# Minibinder variants against a Helicobacter pylori Knr4/Smi1-like domain-containing protein

Target sequence: METIPTNSELNWEFVEPLNEKALSGLEDQLKMGLSDAFKDFIKRSNYGFSQWRSFMVGNKSYTFKHVLNFNLEGKGLFIDFMKSLKEWLKPEEIIFANDGYGGYYLLNTASGVALFLDTDDGSKHALLHLKMFLKKLESRG

Starting binder sequence: MIEKHKKFGDKMFKKGGKFSEKDQKEFLKELKELLKLVKELDKKGEFTEEILKELLEIDKEYSDLISFKFDKKPRKENYKANREIDAILKKN

Predicted structure:
């Protein structure tokens, strides 16, 4: 038996619709392949605010604030965060979201694992494979 | 008063690169003024749905600016103020 918690889909607020040209060119811009799960996620949630969604992975609590902007122009562009934080990133890692307080959610595009980067000490914490991470993030608080 | 903070945020987003020392001081001052406004609204029970949505949008902009326009040490000072703002907004 399992008791499945009651879940509701996360209502993303202040979404900036993702431009089709930005989405279709994203893999060329990054010089890497992206899963359909990730592309679908940014389509529904681009630059969206999660209303401080929090969740546990192991014994540690994480707060999600908002998704970065994957459009080519505007505010909060993911490419600006990539440039600002490039010293912390492996070549296969992208930043896609933040906690608003110096924590960043990364995707390792080679492994498909979501990670949390803490810029206070530069530590990285493996979270979950992307699909499971997104389910945990969006399904319920 | 909310419009002032939005215009400031928009202005600071247009600046390239990291903030100068002058911009960092100006931003921290404005962030503290926003905290004061949020505290006053909370104390008086004056949050409307429209006011809250405007403040959440401004808060999102300010947290982005803290994240990539500041060097590490000034970022921590600004995050402290932003955490206080977020605590009030979250409960309303």
């Amino acid at each position: 038996m399992e008791t499945i918690p009651t879940n509701s889909e996360l209502n993303w607020e202040f979404v900036e619709p993702l431009n089709e040209k930005a989405l279709s060119g994203l893999e060329d811009q990054l010089k890497m392949g992206l899963s359909d799960a990730f592309k679908d996620f940014i389509k529904r949630s681009n630059y969206g605010f999660s209303q401080w969604r929090s969740f546990m992975v192991g014994n540690k609590s994480y707060t999600f604030k908002h998704v970065l902007n994957f459009n080519l122009e505007g505010k909060g562009l993911f490419i600006d965060f990539m440039k600002s934080l490039k010293e912390w990133l492996k070549p296969e890692e992208i930043i896609f979201a933040n906690d608003g307080y110096g924590g960043y959610y990364l995707l390792n595009t080679a492994s498909g694992v979501a990670l949390f980067l803490d810029t206070d000490d530069g530590s990285k914490h493996a979270l979950l494979h992307l699909k499971m991470f997104l389910k945990k993030l969006e399904s319920r608080g | 008063m909310i419009e002032k903070h939005k215009k400031f945020g928009d202005k600071m987003f247009k600046k390239g690169g990291k903030f100068s020392e002058k911009d960092q001081k100006e931003f921290l001052k404005e962030l503290k003024e926003l905290l004061k406004l949020v505290k006053e609204l909370d104390k008086k029970g004056e949050f409307t749905e429209e006011i809250l949505k405007e403040l959440l949008e401004i808060d999102k902009e300010y947290s982005d600016l803290i994240s990539f326009k500041f060097d590490k040490k000034p970022r921590k000072e600004n995050y402290k103020a932003n955490r206080e703002i977020d605590a009030i907004l979250k409960k309303n």

## The binding site

The site on the target combined loop aromatics (Phe14, Tyr47, Phe49, Trp52, Tyr101), strand residues (Lys65, His66, Tyr104) and a helix bearing Phe81 and Ser84. The 92-residue binder met it mainly through helices 3 and 4, with helix 1 beside target Lys75. All structures and binding outcomes here were computed predictions, not experimental observations. Each mutant was made from, and compared with, the working design, meaning the best one up to that point.

## The target's Asp120 and Tyr101 loops

The binder changes Lys72→Ser and Arg83→Phe greatly reduced predicted binding. Lys72, in a loop, had hydrogen-bonded to the backbone of target Asp120, and Arg83, in helix 4, had rested against target Tyr101. The mutant could not be placed reliably, so no new contacts were available to explain the loss. The starting binder remained the working design.

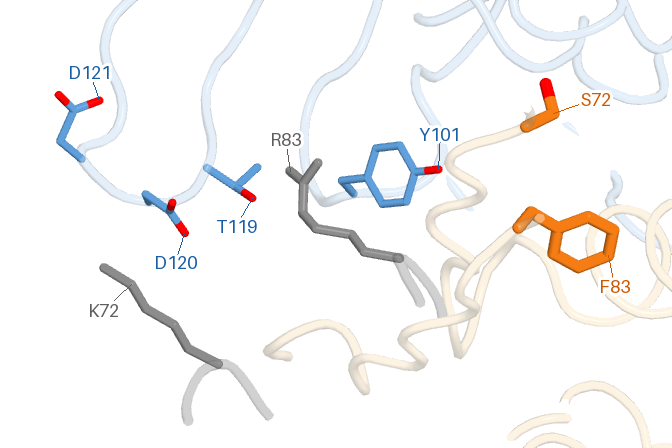
Lys72→Ser and Arg83→Phe, overlaid on the earlier pose near target Tyr101 and Asp120, with old side chains gray, new ones orange and target residues blue. Each close-up shows one of several predicted models, with close polar atoms joined by dashes; only those that persist from model to model count as bonds in the text.

## Binder helix 3 at target Phe14 and Tyr47

With Glu57→Lys and Lys60→Arg, predicted binding improved, and both changes were carried forward. Lys57 lay against target Phe14, which the glutamate had only grazed. Arg60 kept the lysine's hydrogen bonds to the backbone of target Phe14 and Tyr47, and its packing against Tyr47 and His66. The added packing may have helped, as may arginine's broader hydrogen-bonding group, but the two were not separated.

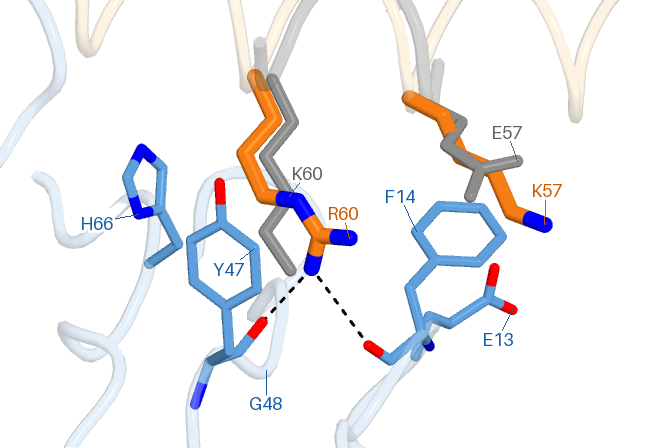
Lys60→Arg and Glu57→Lys beside target Phe14, Tyr47 and His66.

Lys53→Arg with Arg60→Lys reduced predicted binding and was dropped. Binder Arg53 stayed against target Phe14 and added a salt bridge to target Glu13, while Lys60 kept the arginine's partners. These contacts did not explain the decline.

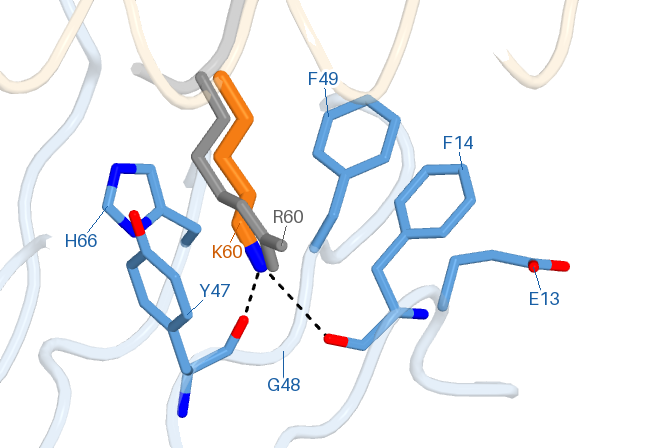
Arg60→Lys near target Glu13, Phe14 and Tyr47.

For Lys53→Val and Arg60→Tyr, predicted binding was sharply reduced. Val53 still touched target Phe14. Tyr60 settled among the target's aromatic rings and retained the hydrogen bond to the Tyr47 backbone, but lost the one to Phe14. Ring packing may have been a poor substitute for that bond, and neither change was kept.

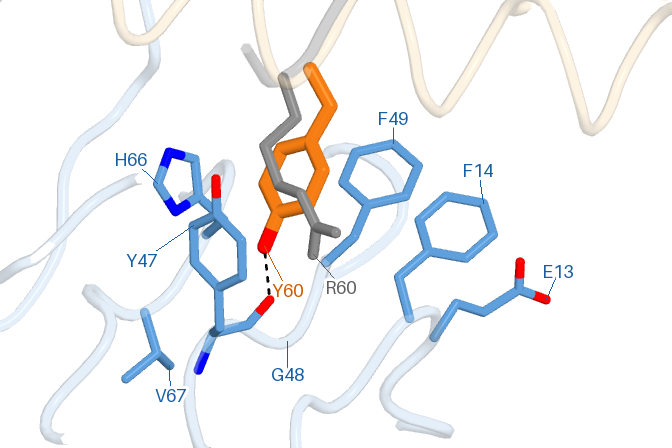
Arg60→Tyr among target Phe14, Tyr47, Phe49 and His66.

Pairing Arg60→Lys with Ser67→Leu reduced predicted binding, so the working design stood. Position 60 again kept its partners. Leu67 reached target Asn98 and Gly100 but had no hydroxyl to continue the serine's hydrogen bond to target Tyr104. That loss, the removal of arginine, or both could have been responsible.

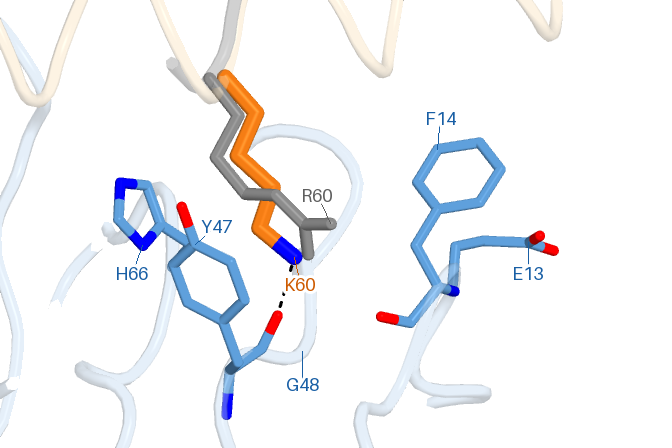
Arg60→Lys beside target Phe14, Tyr47 and His66.

The mutant carrying Arg60→Phe and Lys90→Asp showed greatly reduced predicted binding and was set aside. Phe60 packed against target Phe14, Tyr47 and His66, but its ring could not supply the hydrogen bonds to their backbone. In helix 4, Asp90 left target Trp52 for a salt bridge with target Arg53, and binder Leu56 and Asp86 also lost Trp52. Either disturbance could have been costly.

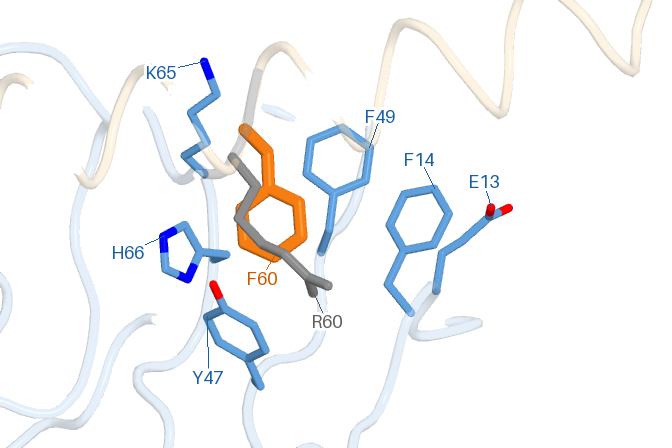
Arg60→Phe with target Phe14, Tyr47 and His66.

## Around target His66 and Trp52

Lys18→Tyr and Ser63→Val together improved predicted binding and entered the working design. In helix 3, Ser63 had only skimmed the target, whereas Val63 fitted against target His66 and Gly100. In a binder loop, Tyr18 gave up the lysine's hydrogen bond to target Ser84 and made little contact. The small hydrophobic valine seemed the likelier contributor, though it was not tested alone.

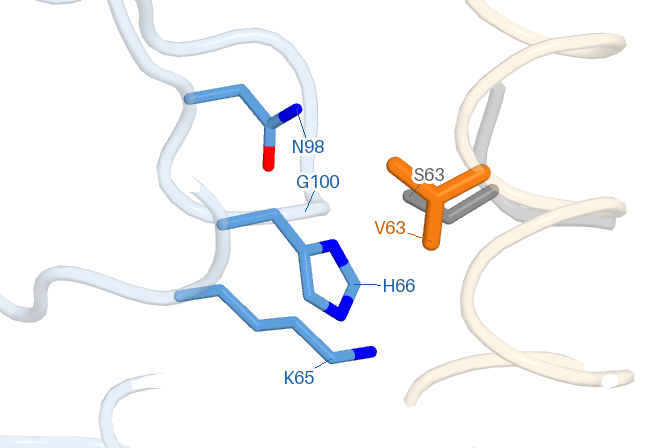
Ser63→Val near target Lys65, His66 and Gly100.

After Lys53→Gln and Leu89→Glu, predicted binding was much reduced, and the pair was discarded. Gln53 preserved the contact with target Phe14. Leu89 had lain against target Trp52, but Glu89 paired with target Arg53 instead, while binder Leu56 lost its packing and Asp86 its hydrogen bond to Trp52. As with Asp90, an acid here may have drawn the helix end away from the tryptophan.

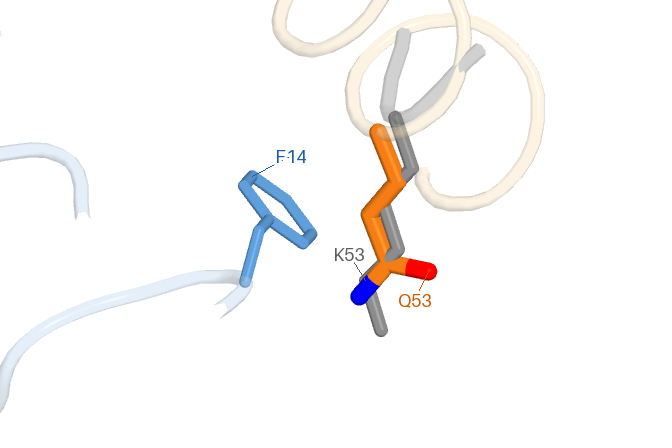
Lys53→Gln beside target Phe14.

Combining Arg60→Phe with Asp64→Gln strongly reduced predicted binding, and neither was retained. Phe60 again offered packing without hydrogen bonds to the target backbone. One helical turn along, Gln64 touched target Tyr47, His66 and Phe81 but lacked the aspartate's hydrogen bond to Tyr47. This aromatic patch appeared to need polar partners as well as surface contact.

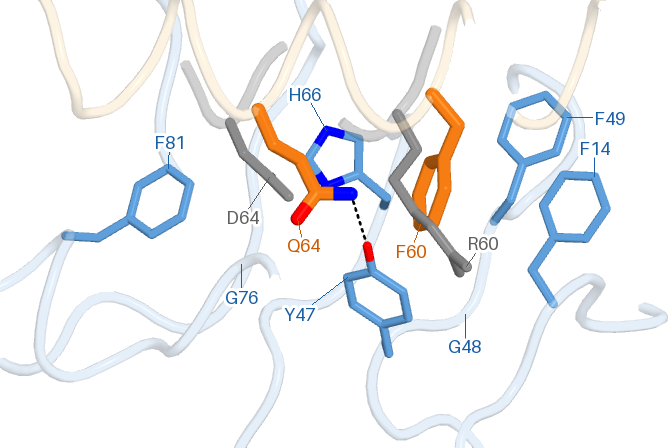
Arg60→Phe and Asp64→Gln among target Phe14, Tyr47, His66 and Phe81.

Val63→Asn and Asn82→Gln left predicted binding about unchanged and were not adopted. Asn63 kept target Gly100 but lost His66. In helix 4, Gln82 exchanged a hydrogen bond to the target Gly100 backbone for packing against Tyr101. These shifts were perhaps minor, or offset each other.

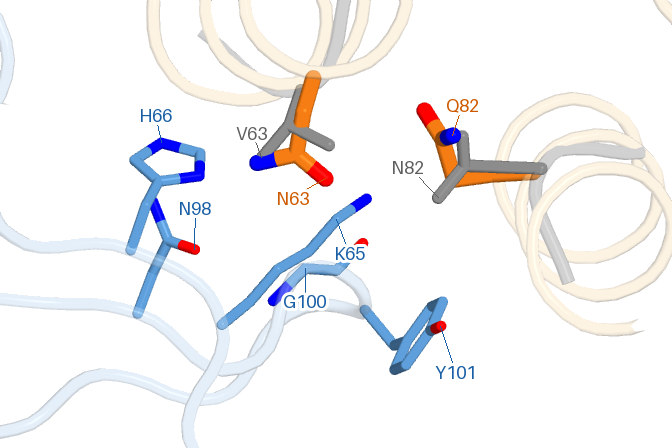
Val63→Asn and Asn82→Gln near target His66, Gly100 and Tyr101.

With Arg60→Lys and Lys90→Ala, predicted binding was essentially the same, and the working design stayed. Lys60 preserved the hydrogen bonds to the target backbone, and even the short Ala90 reached target Trp52. Elsewhere, binder Arg75 bonded to target Ser84 and binder Lys76 formed a salt bridge with target Asp120, possibly offsetting any cost of losing Arg60.

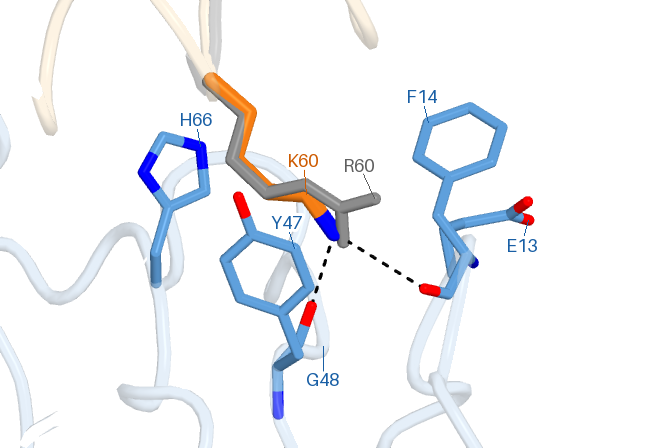
Arg60→Lys alongside target Phe14, Tyr47 and His66.

## Binder helix 3 at target Phe81 and Phe49

The single change Phe68→Thr improved predicted binding and was carried forward. Threonine contacted target Asp80 and Phe81, as phenylalanine had. The gains lay nearby: binder Tyr18 packed against target Ser84, binder Arg75 hydrogen-bonded to the same serine, and binder Asp64 packed against target Tyr47. The smaller side chain may have let its neighbours settle closer to the target.

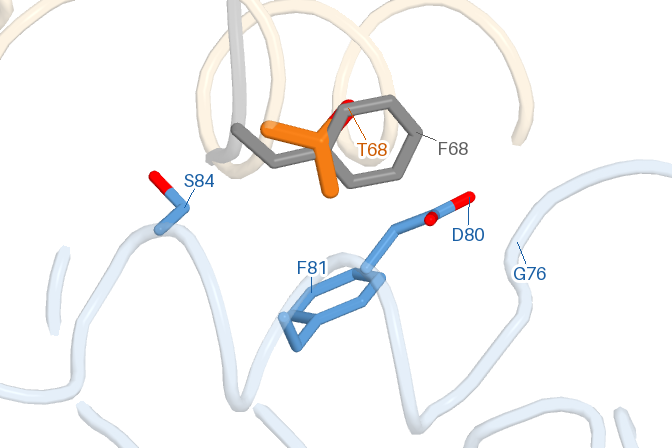
Phe68→Thr beside target Asp80, Phe81 and Ser84.

Leu56→Pro with Arg83→Ala reduced predicted binding by a wide margin and was rejected. Leu56 had spanned target Phe14, Phe49 and Trp52, whereas Pro56 reached only Phe14. Proline also lacks the backbone NH that supports a helix, so it may have distorted helix 3. Ala83 still touched target Tyr101, but a cost from that change could not be excluded.

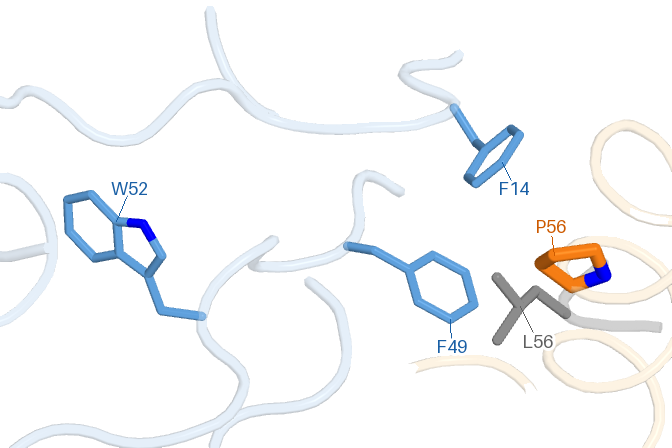
Leu56→Pro with target Phe14, Phe49 and Trp52.

## Binder helices 4 and 1

Lys76→Gln and Tyr79→His made little difference to predicted binding and were not kept. Binder Gln76 lost the salt bridge to target Asp120. His79 stayed against target Tyr101 and Gly102, but lost the tyrosine's contact with Gly100 and hydrogen bond to Tyr104. A smaller ring seemed adequate on this target loop.

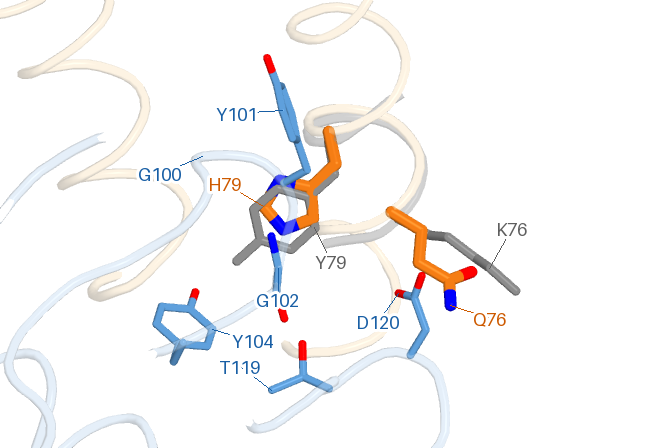
Tyr79→His and Lys76→Gln near target Tyr101, Gly102, Tyr104 and Asp120.

For Gly9→Leu with Asn82→Asp, predicted binding held roughly level, leaving the working design in place. Neither residue at position 9, in helix 1, made lasting contact with the target. Asp82 traded the hydrogen bond to the target Gly100 backbone for a salt bridge with target Lys65, while binder Val63 lost its packing. The gains and losses may have balanced.

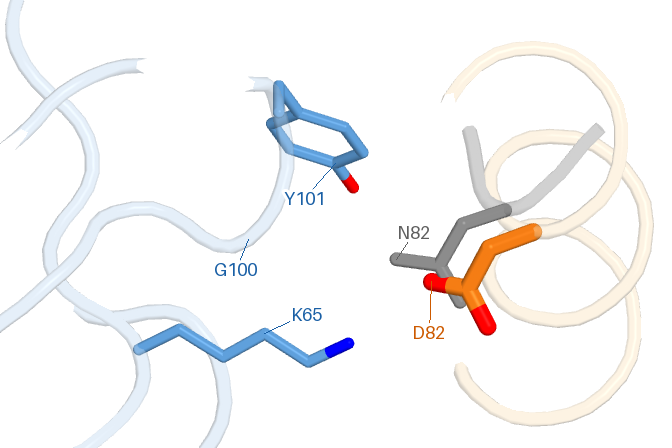
Asn82→Asp beside target Lys65, Gly100 and Tyr101.

Asp10→Glu and Lys90→Ala left predicted binding effectively unchanged and were not taken up. The longer Glu10 lost the salt bridge to target Lys75 and only brushed it, while Ala90 maintained contact with target Trp52. Neither that bridge nor a positive charge at position 90 appeared essential.

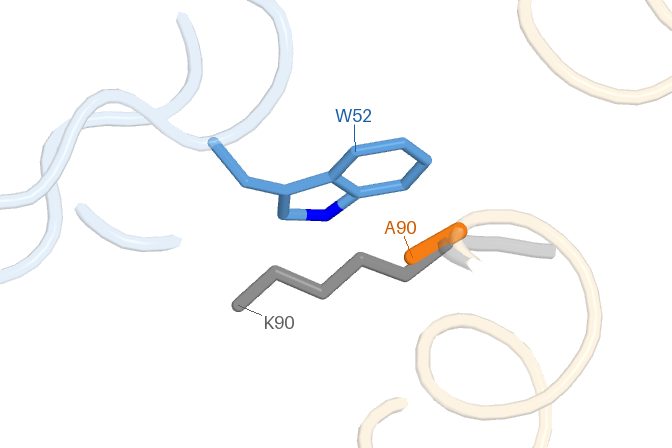
Lys90→Ala next to target Trp52.

## The whole interface

The best design overall carried Lys18→Tyr, Glu57→Lys, Lys60→Arg, Ser63→Val and Phe68→Thr. Its predicted binding was greatly improved over the start, and its interface was modelled with confidence.

Final binder sequence: MIEKHKKFGDKMFKKGGYFSEKDQKEFLKELKELLKLVKELDKKGEFTEEILKELLKIDREYVDLISTKFDKKPRKENYKANREIDAILKKN

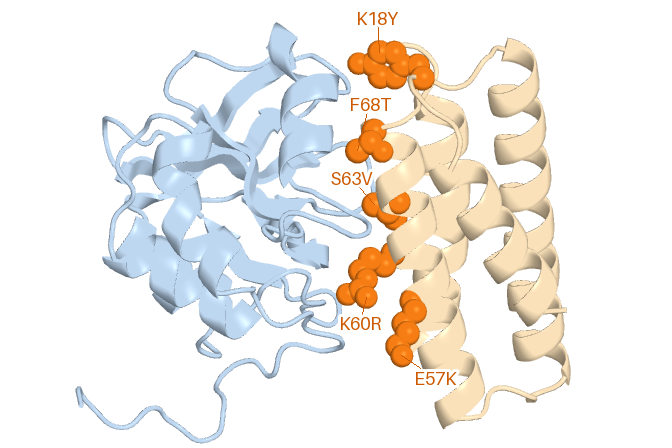
The final complex, with the target pale blue, the binder pale orange and side chains that differ from the start as orange spheres.

Along binder helix 3, the predictions favored a mix of packing and hydrogen bonding. Position 60 suited a long, positively charged donor to the backbone of target Phe14 and Tyr47, preferably arginine, although lysine was tolerated in one mutant. Around it, the favored design placed hydrophobic Leu56 against the target's aromatic cluster, Lys57 against target Phe14, and compact Val63 and Thr68 farther along. Small polar Asp64 and Ser67 bonded to target Tyr47 and Tyr104. Only the benefit of Thr68 was isolated, so the other preferences remained inferences from paired changes.

On helix 4, the predictions favored keeping target Trp52 covered by binder Asp86, Leu89 and either lysine or alanine at 90, with a ring at 79 against target Tyr101. Binder positions 10, 76 and 82 tolerated the alternatives tried. The changes to avoid, each seen in mutants with greatly reduced predicted binding, were aromatics at 60, proline at 56, acids at 89 or 90, and Lys72→Ser combined with Arg83→Phe.